# Editing a minibinder against a helix-turn-helix regulator

Our target is a helix-turn-helix transcriptional regulator from Ornithinimicrobiaceae.

Target sequence: MGDLSETNHVPYARPRMDTGHLRELRLRKGMSQHALSFKVGVQGAAAISAWERGVATPRPSTLLRVAEVLGVDPIELLAVDGREGGTLRELRVVRGMTLRELADIASTSSSTLRRWESGDFVRVPGADVVRALARALDVDPAQVEAALMRARSATGERP

Starting binder: SKVIISVTANDGSILLEIEKGNKTMFLQIDEEEDPNYYPVTVAVVNDDETRIIDVDVTLETIKKIVEIFIEVDDDDPFKSIIDYLNQ

Backbone model:
């Protein structure tokens, strides 16, 4: 139950796969894990197996390719906790963007964007940055602002 | 105990699967351009229970996580890793 702040590591949560739904969708299409791996362009069935076991997560661009092959919206492949509006991280990932890609668009560093996504910040980004993020993510600036505020509040409430 | 290590490199990530006895640790390490820290998912599977933590850690910390899993002979290697990370 430790507090990981101020150690030599920083918590950074990735969105998790909805592993049962992923397997179900693949099986509905009559695909083996190998067939899916071939269609999405990853090395072999091992990657698919790891995703379906929940021990790994595809990178954002690969997630989009999986969603295309399975004929679903990318958000359906993620285990979400039912929050409305989504986290900033979820909004980025379903757009197929890495931290670096979104950070470049917002003219900031990957480490700064990582802190914004995890709520590990004191100073809220300025309006120009919020608008740049909103444009890149194709959402209203208010949604970006709300995601930032929720992340900062949640950091103070973690056990 | 015999230790088996498998490595898969895919889509800009490295997945290490490390088996020791009835326990398996998965480390997903993402490729990033930040030279100080790597996003890592640590998953430990023990008797069908899987526990996972995401951390952003140095290469030295990754090496220590692996050393703890391989060298510490205990019932709960995930807790040992978490205890280390909280130091």
């Amino acid at each position: 139950m430790g507090d990981l702040s101020e150690t030599n590591h920083v918590p950074y949560a990735r969105p998790r796969m909805d592993t049962g739904h992923l397997r179900e969708l693949r099986l509905r299409k009559g695909m083996s894990q190998h067939a899916l791996s071939f269609k999405v362009g990853v090395q072999g069935a091992a990657a698919i197996s790891a995703w379906e076991r929940g021990v790994a997560t595809p990178r954002p661009s690969t997630l989009l390719r999986v969603a295309e092959v399975l004929g679903v919206d990318p958000i359906e492949l993620l285990a979400v906790d039912g929050r409305e509006g989504g986290t900033l991280r979820e909004l980025r990932v379903v757009r197929g963007m890495t931290l670096r890609e979104l950070a470049d668009i917002a003219s900031t560093s990957s480490s700064t964007l990582r802190r914004w996504e995890s709520g590990d910040f004191v100073r809220v980004p300025g309006a120009d940055v919020v608008r740049a993020l909103a444009r890149a993510l194709d959402v209203d600036p208010a949604q970006v602002e709300a995601a930032l505020m929720r992340a900062r509040s949640a950091t103070g409430e973690r056990p | 105990s015999k230790v088996i290590i498998s490595v898969t490199a895919n889509d800009g990530s490295i997945l290490l699967e490390i088996e020791k006895g009835n326990k398996t640790m998965f480390l997903q390490i993402d490729e990033e351009e930040d030279p100080n820290y790597y996003p890592v998912t640590v998953a430990v599977v023990n008797d069908d229970e899987t526990r996972i933590i995401d951390v952003d850690v140095t290469l030295e910390t990754i090496k220590k996580i692996v050393e703890i899993f391989i060298e510490v002979d205990d019932d709960d290697p995930f807790k040992s890793i978490i205890d280390y990370l909280n130091q």

Every structure and outcome here is a computed prediction, untested by experiment.

## Round 1: F26Y/D30E/V55P/D56L

We begin with F26Y/D30E/V55P/D56L, and predicted affinity is essentially unchanged. On binder strand 5, Leu56 trades a salt bridge to the target's Arg114 for packing against its Tyr12. On strand 3, Tyr26 adds a hydrogen bond to target Arg53. Gains and losses may cancel, and the start remains the running best.

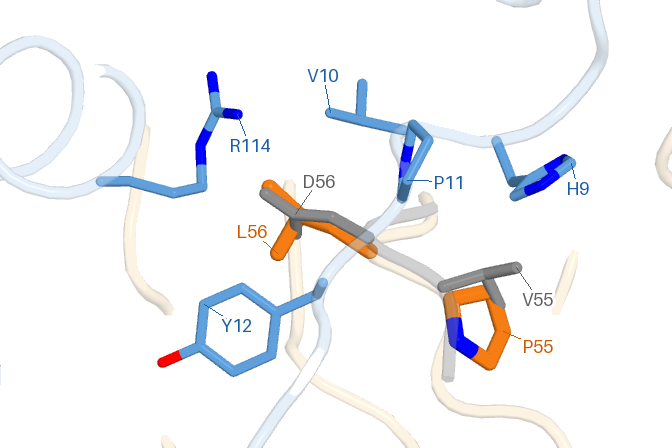
D56L and V55P near target His9, Tyr12 and Arg114, with old side chains gray, new ones orange and target residues blue. Throughout, dashed lines are the polar contacts of just the one model drawn; a bond that most other predictions lack is treated as absent in the text.

## Round 2: D11Y

D11Y lowers predicted affinity. In a binder loop, Asp11 hydrogen-bonds to the target's Arg59 and Thr62, whereas tyrosine only grazes Arg59. A bulky, neutral ring probably suits this positively charged spot less well than an acid does.

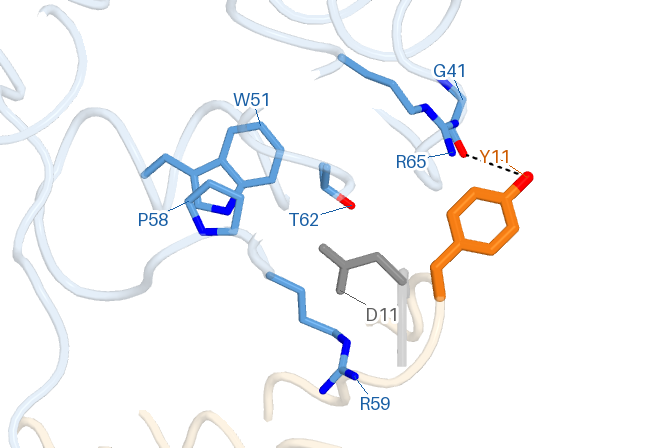
D11Y beside target Arg59, Thr62 and Arg65.

## Round 3: L15F/Q28E/A43D/N86H

L15F/Q28E/A43D/N86H is strongly disfavored by the calculation. The binder cannot be placed reliably, so we reason from the old contacts. Its Gln28 hydrogen-bonds to the backbone of target Thr57, and its Ala43 rests against target Val55. Glutamate lacks glutamine's donor group, and aspartate brings charge to a nonpolar contact. Either could hurt, but neither is tested alone.

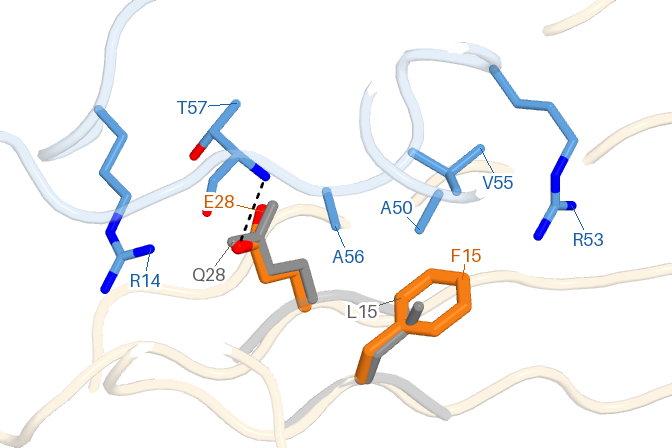
Q28E and L15F with target Arg14, Ala56 and Thr57.

## Round 4: D30S/E31Q/D56R/L85I

With D30S/E31Q/D56R/L85I, predicted affinity is much lower, and no dependable complex emerges. In the running best, binder Asp30 and Asp56 pair with target Arg14 and Arg114, respectively. Removing three acids and adding an arginine plausibly works against this arginine-rich surface.

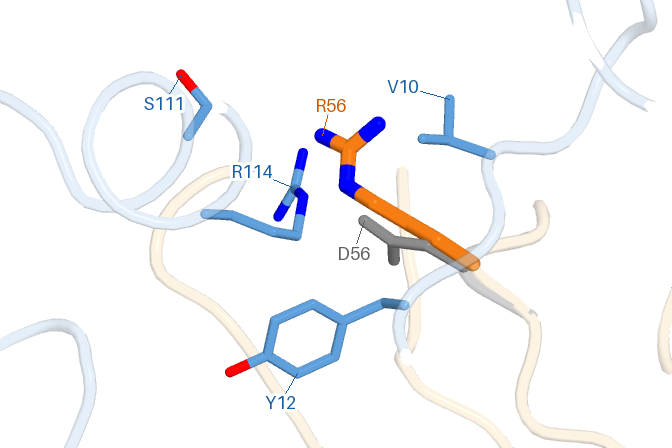
D56R laid onto the earlier design's pose, near target Tyr12 and Arg114.

## Round 5: T41W/L85Y

T41W/L85Y leaves predicted affinity about level, so we keep neither edit. On binder strand 4, Thr41 hydrogen-bonds to target Arg14; tryptophan instead bonds to the target's Val55 backbone and leans on its Thr57. On binder helix 2, Tyr85 loses leucine's contacts with target His9. The binder shifts, apparently exchanging one fit for a comparable one.

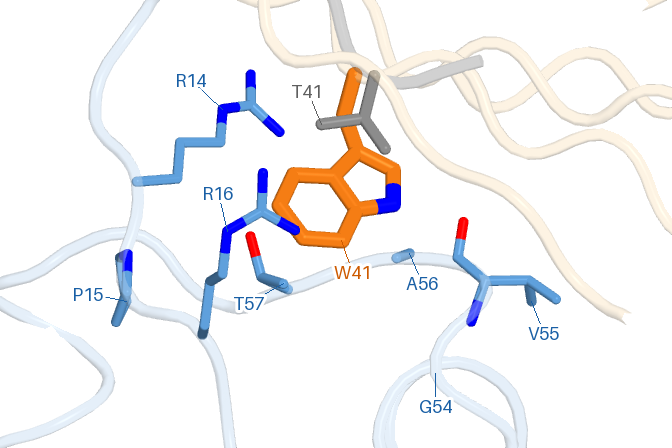
T41W among target Arg14, Val55 and Thr57.

## Round 6: G12E/L15M/E33Q/I52W

The calculation disfavors G12E/L15M/E33Q/I52W. Binder Glu33 loses the charge behind its salt bridge to target Arg100, and replacing binder Gly12 may strain a loop. These remain guesses, because the variant's placement is uncertain.

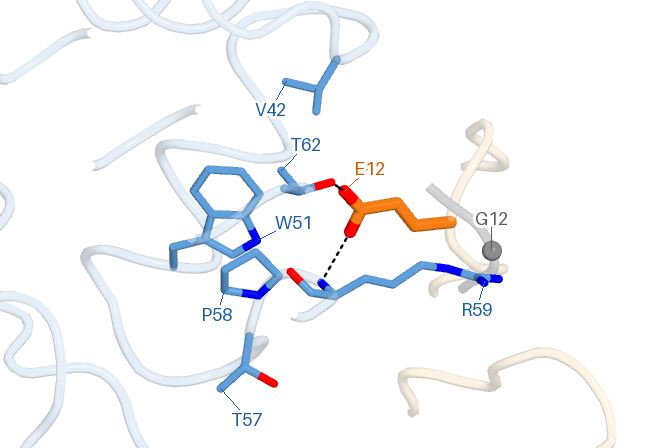
G12E near target Pro58, Arg59 and Thr62.

## Round 7: N10Y/G12D/D30L/D56T

Next comes N10Y/G12D/D30L/D56T, and predicted affinity is far lower, with no trustworthy structure to inspect. The binder again loses the acids facing target Arg14 and Arg114, along with the asparagine that bonds to the backbone of target Gln43. We cannot divide the cost among the edits.

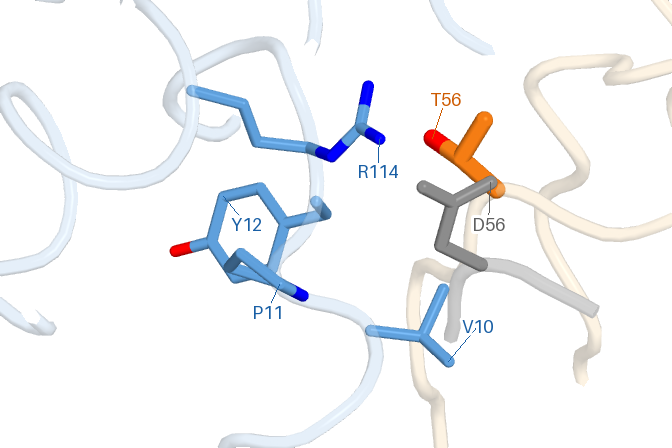
D56T beside target Val10, Tyr12 and Arg114.

## Round 8: D56F

D56F gives higher predicted affinity and becomes the running best. Binder Phe56 keeps the backbone hydrogen bond to target Val10, gives up the salt bridge, and lies against the target's Val10, Tyr12 and Arg114. Elsewhere, binder Glu31 gains a salt bridge to target Arg59.

So the charge at position 56 is dispensable. Leucine reaches the same residues in round 1 without a net gain; perhaps a flat ring fits better, though the accompanying edits blur that comparison.

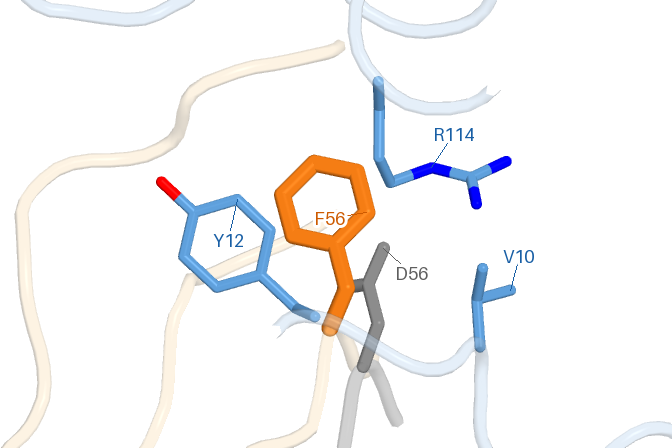
D56F with target Val10, Tyr12 and Arg114.

## Round 9: L15V/Y84I

Adding L15V/Y84I lowers predicted affinity. On binder helix 2, Tyr84 touches target Asn8 and hydrogen-bonds to it through its own backbone, while isoleucine makes no lasting contact. Binder Phe56 also loses its packing against target Val10. Binder position 15 is marginal before and after, so Y84I is the likelier cause, though it is not isolated.

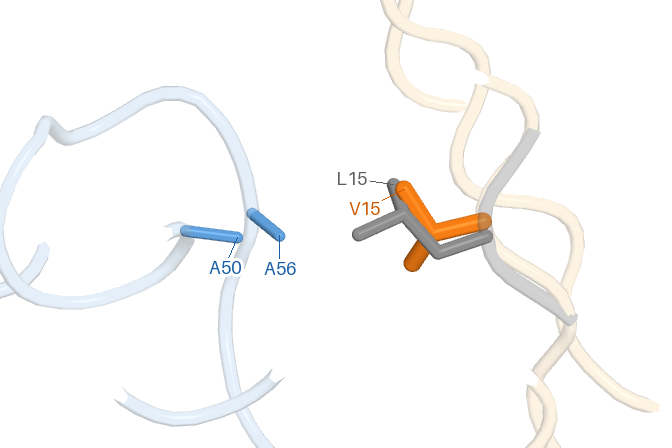
L15V near target Ala50 and Ala56.

## Round 10: D11E/F26Y/D34E/V40T

D11E/F26Y/D34E/V40T is favored by the calculation, and all four edits join the running best. Binder Tyr26 keeps the ring's contacts with target Arg53 and Val55 and adds a hydrogen bond to that arginine. Binder Glu34 preserves contacts with target Ser110 and Ser111, while the binder's Glu11 and Thr40 only brush the surface. The new hydroxyl is a tempting explanation, but F26Y also appears in round 1, so we credit the group.

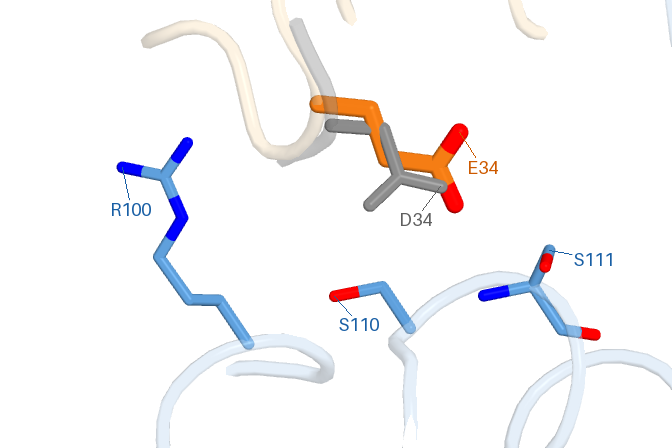
D34E beside target Arg100, Ser110 and Ser111.

## Round 11: E32D

E32D makes no real difference to predicted affinity and is not kept. In this binder loop, glutamate scarcely reaches target Arg100, whereas aspartate forms a salt bridge and a backbone hydrogen bond. The new pairing may only repay the cost of displacing water.

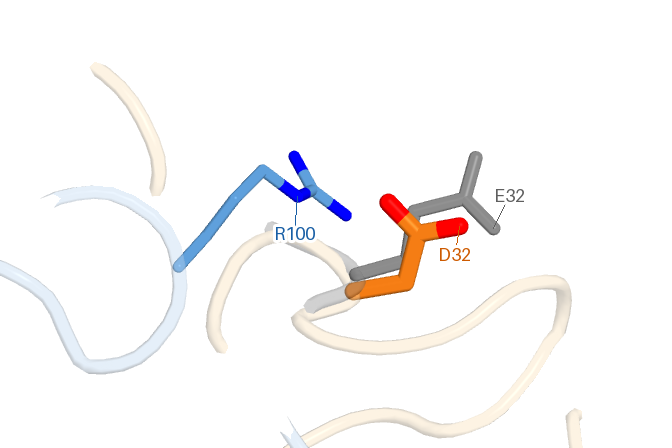
E32D next to target Arg100.

## Round 12: Q28A/E32K/I52Q/L85K

For Q28A/E32K/I52Q/L85K, predicted affinity is far lower, and the binding geometry is unresolved. Binder Ala28 cannot make glutamine's hydrogen bond to target Thr57. Polar side chains replace binder Ile52 and Leu85, which sit against target Val55 and His9. The added lysines may also be repelled by the target's arginines.

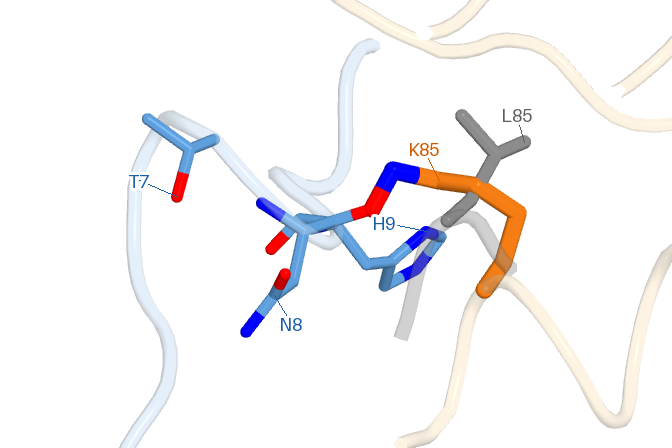
L85K near target Thr7, Asn8 and His9.

## Round 13: I52F

The calculation is indifferent to I52F. On binder strand 5, isoleucine contacts target Val55, while phenylalanine meets target Arg16 instead. This looks like an even trade, and isoleucine stays.

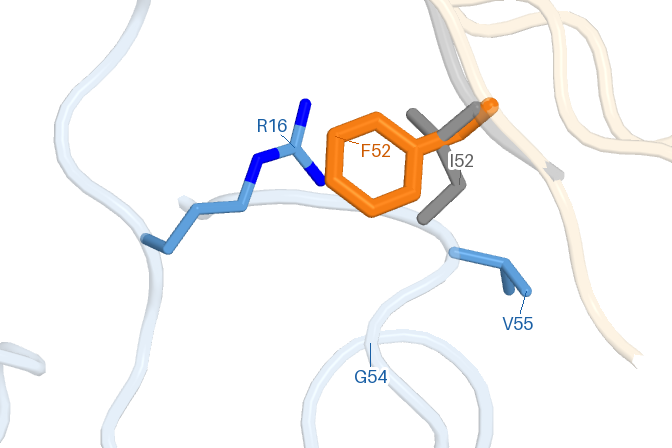
I52F with target Arg16, Gly54 and Val55.

## Round 14: N10D/P39D

With N10D/P39D, predicted affinity is higher, and we carry both edits forward. On binder strand 4, Asp39 retains proline's contact with target Tyr12 and adds salt bridges to target Arg14 and Arg89. On strand 1, Asp10 keeps its hydrogen bond to target Gln43 and now packs against it too. Some loop contacts are exchanged as well. An acid that reaches two arginines plausibly helps, although the edits are not separated.

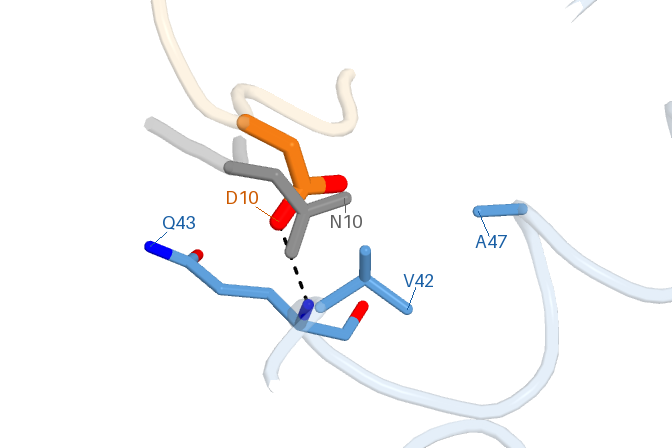
N10D beside target Val42, Gln43 and Ala47.

## Round 15: E17I

After E17I, predicted affinity holds steady, and the running best stands. On binder strand 2, glutamate has no stable partner, and isoleucine merely skims target Ala46. The binder shifts and rearranges its hydrogen bonds around target Gln43, with no evident net benefit.

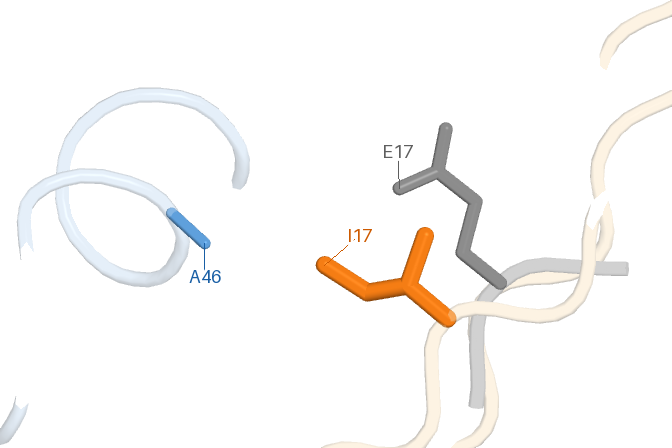
E17I near target Ala46.

## Round 16: T58D

T58D is disfavored by the calculation. Neither residue at this position on binder strand 5 contacts the target consistently, so local contacts offer no explanation. Binder Asp39 does lose its salt bridges to target Arg14 and Arg89, which suggests an indirect cost.

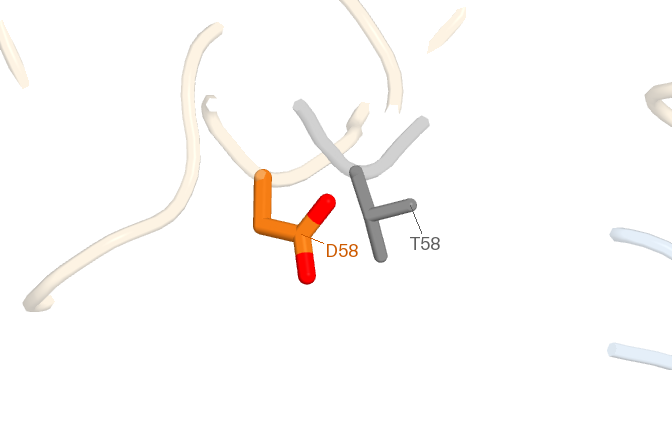
T58D, with no target residue close enough to be drawn.

## The resulting design

The overall best comes from round 14 and carries N10D/D11E/F26Y/D34E/P39D/V40T/D56F. Its predicted affinity is far higher than the starting binder's, and its interface is modelled with confidence.

Final binder: SKVIISVTADEGSILLEIEKGNKTMYLQIDEEEEPNYYDTTVAVVNDDETRIIDVFVTLETIKKIVEIFIEVDDDDPFKSIIDYLNQ

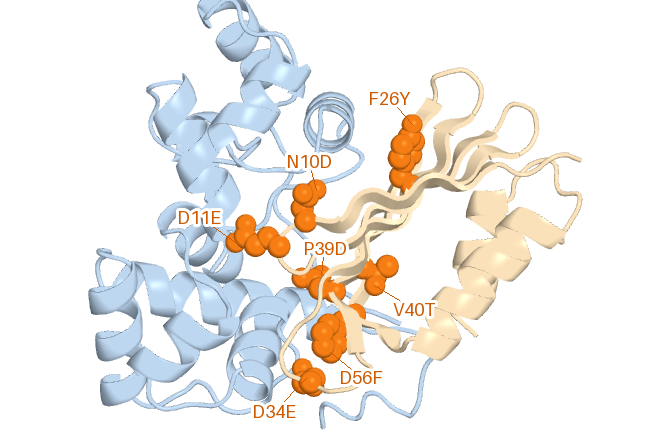
The whole final complex, with the target pale blue, the binder pale orange and side chains that differ from the start as orange spheres.

## What this target wants

The predictions favor a binder strand that pairs with the backbone of target Val10 and Tyr12, with phenylalanine at binder position 56, the only gain traced to a single edit. The favored designs also keep binder Tyr84 and Leu85 against target Asn8 and His9.

They favor acids placed within reach of arginines: binder Asp30, Asp39 and Asp54 around target Arg14, Arg16, Arg59 and Arg89, and binder Glu33 and Glu34 by target Arg100 and Arg114. Facing the target's Arg53 to Thr57, the best design uses neutral side chains: aromatic Tyr26, hydrogen-bonding Gln28 and small Ala43.

The calculations disfavor tyrosine at binder position 11, and combinations that strip away acids, add positive charge or put charges at nonpolar contacts. Yet extra negative charge is not enough: at binder position 58, where it has no partner, it lowers predicted affinity.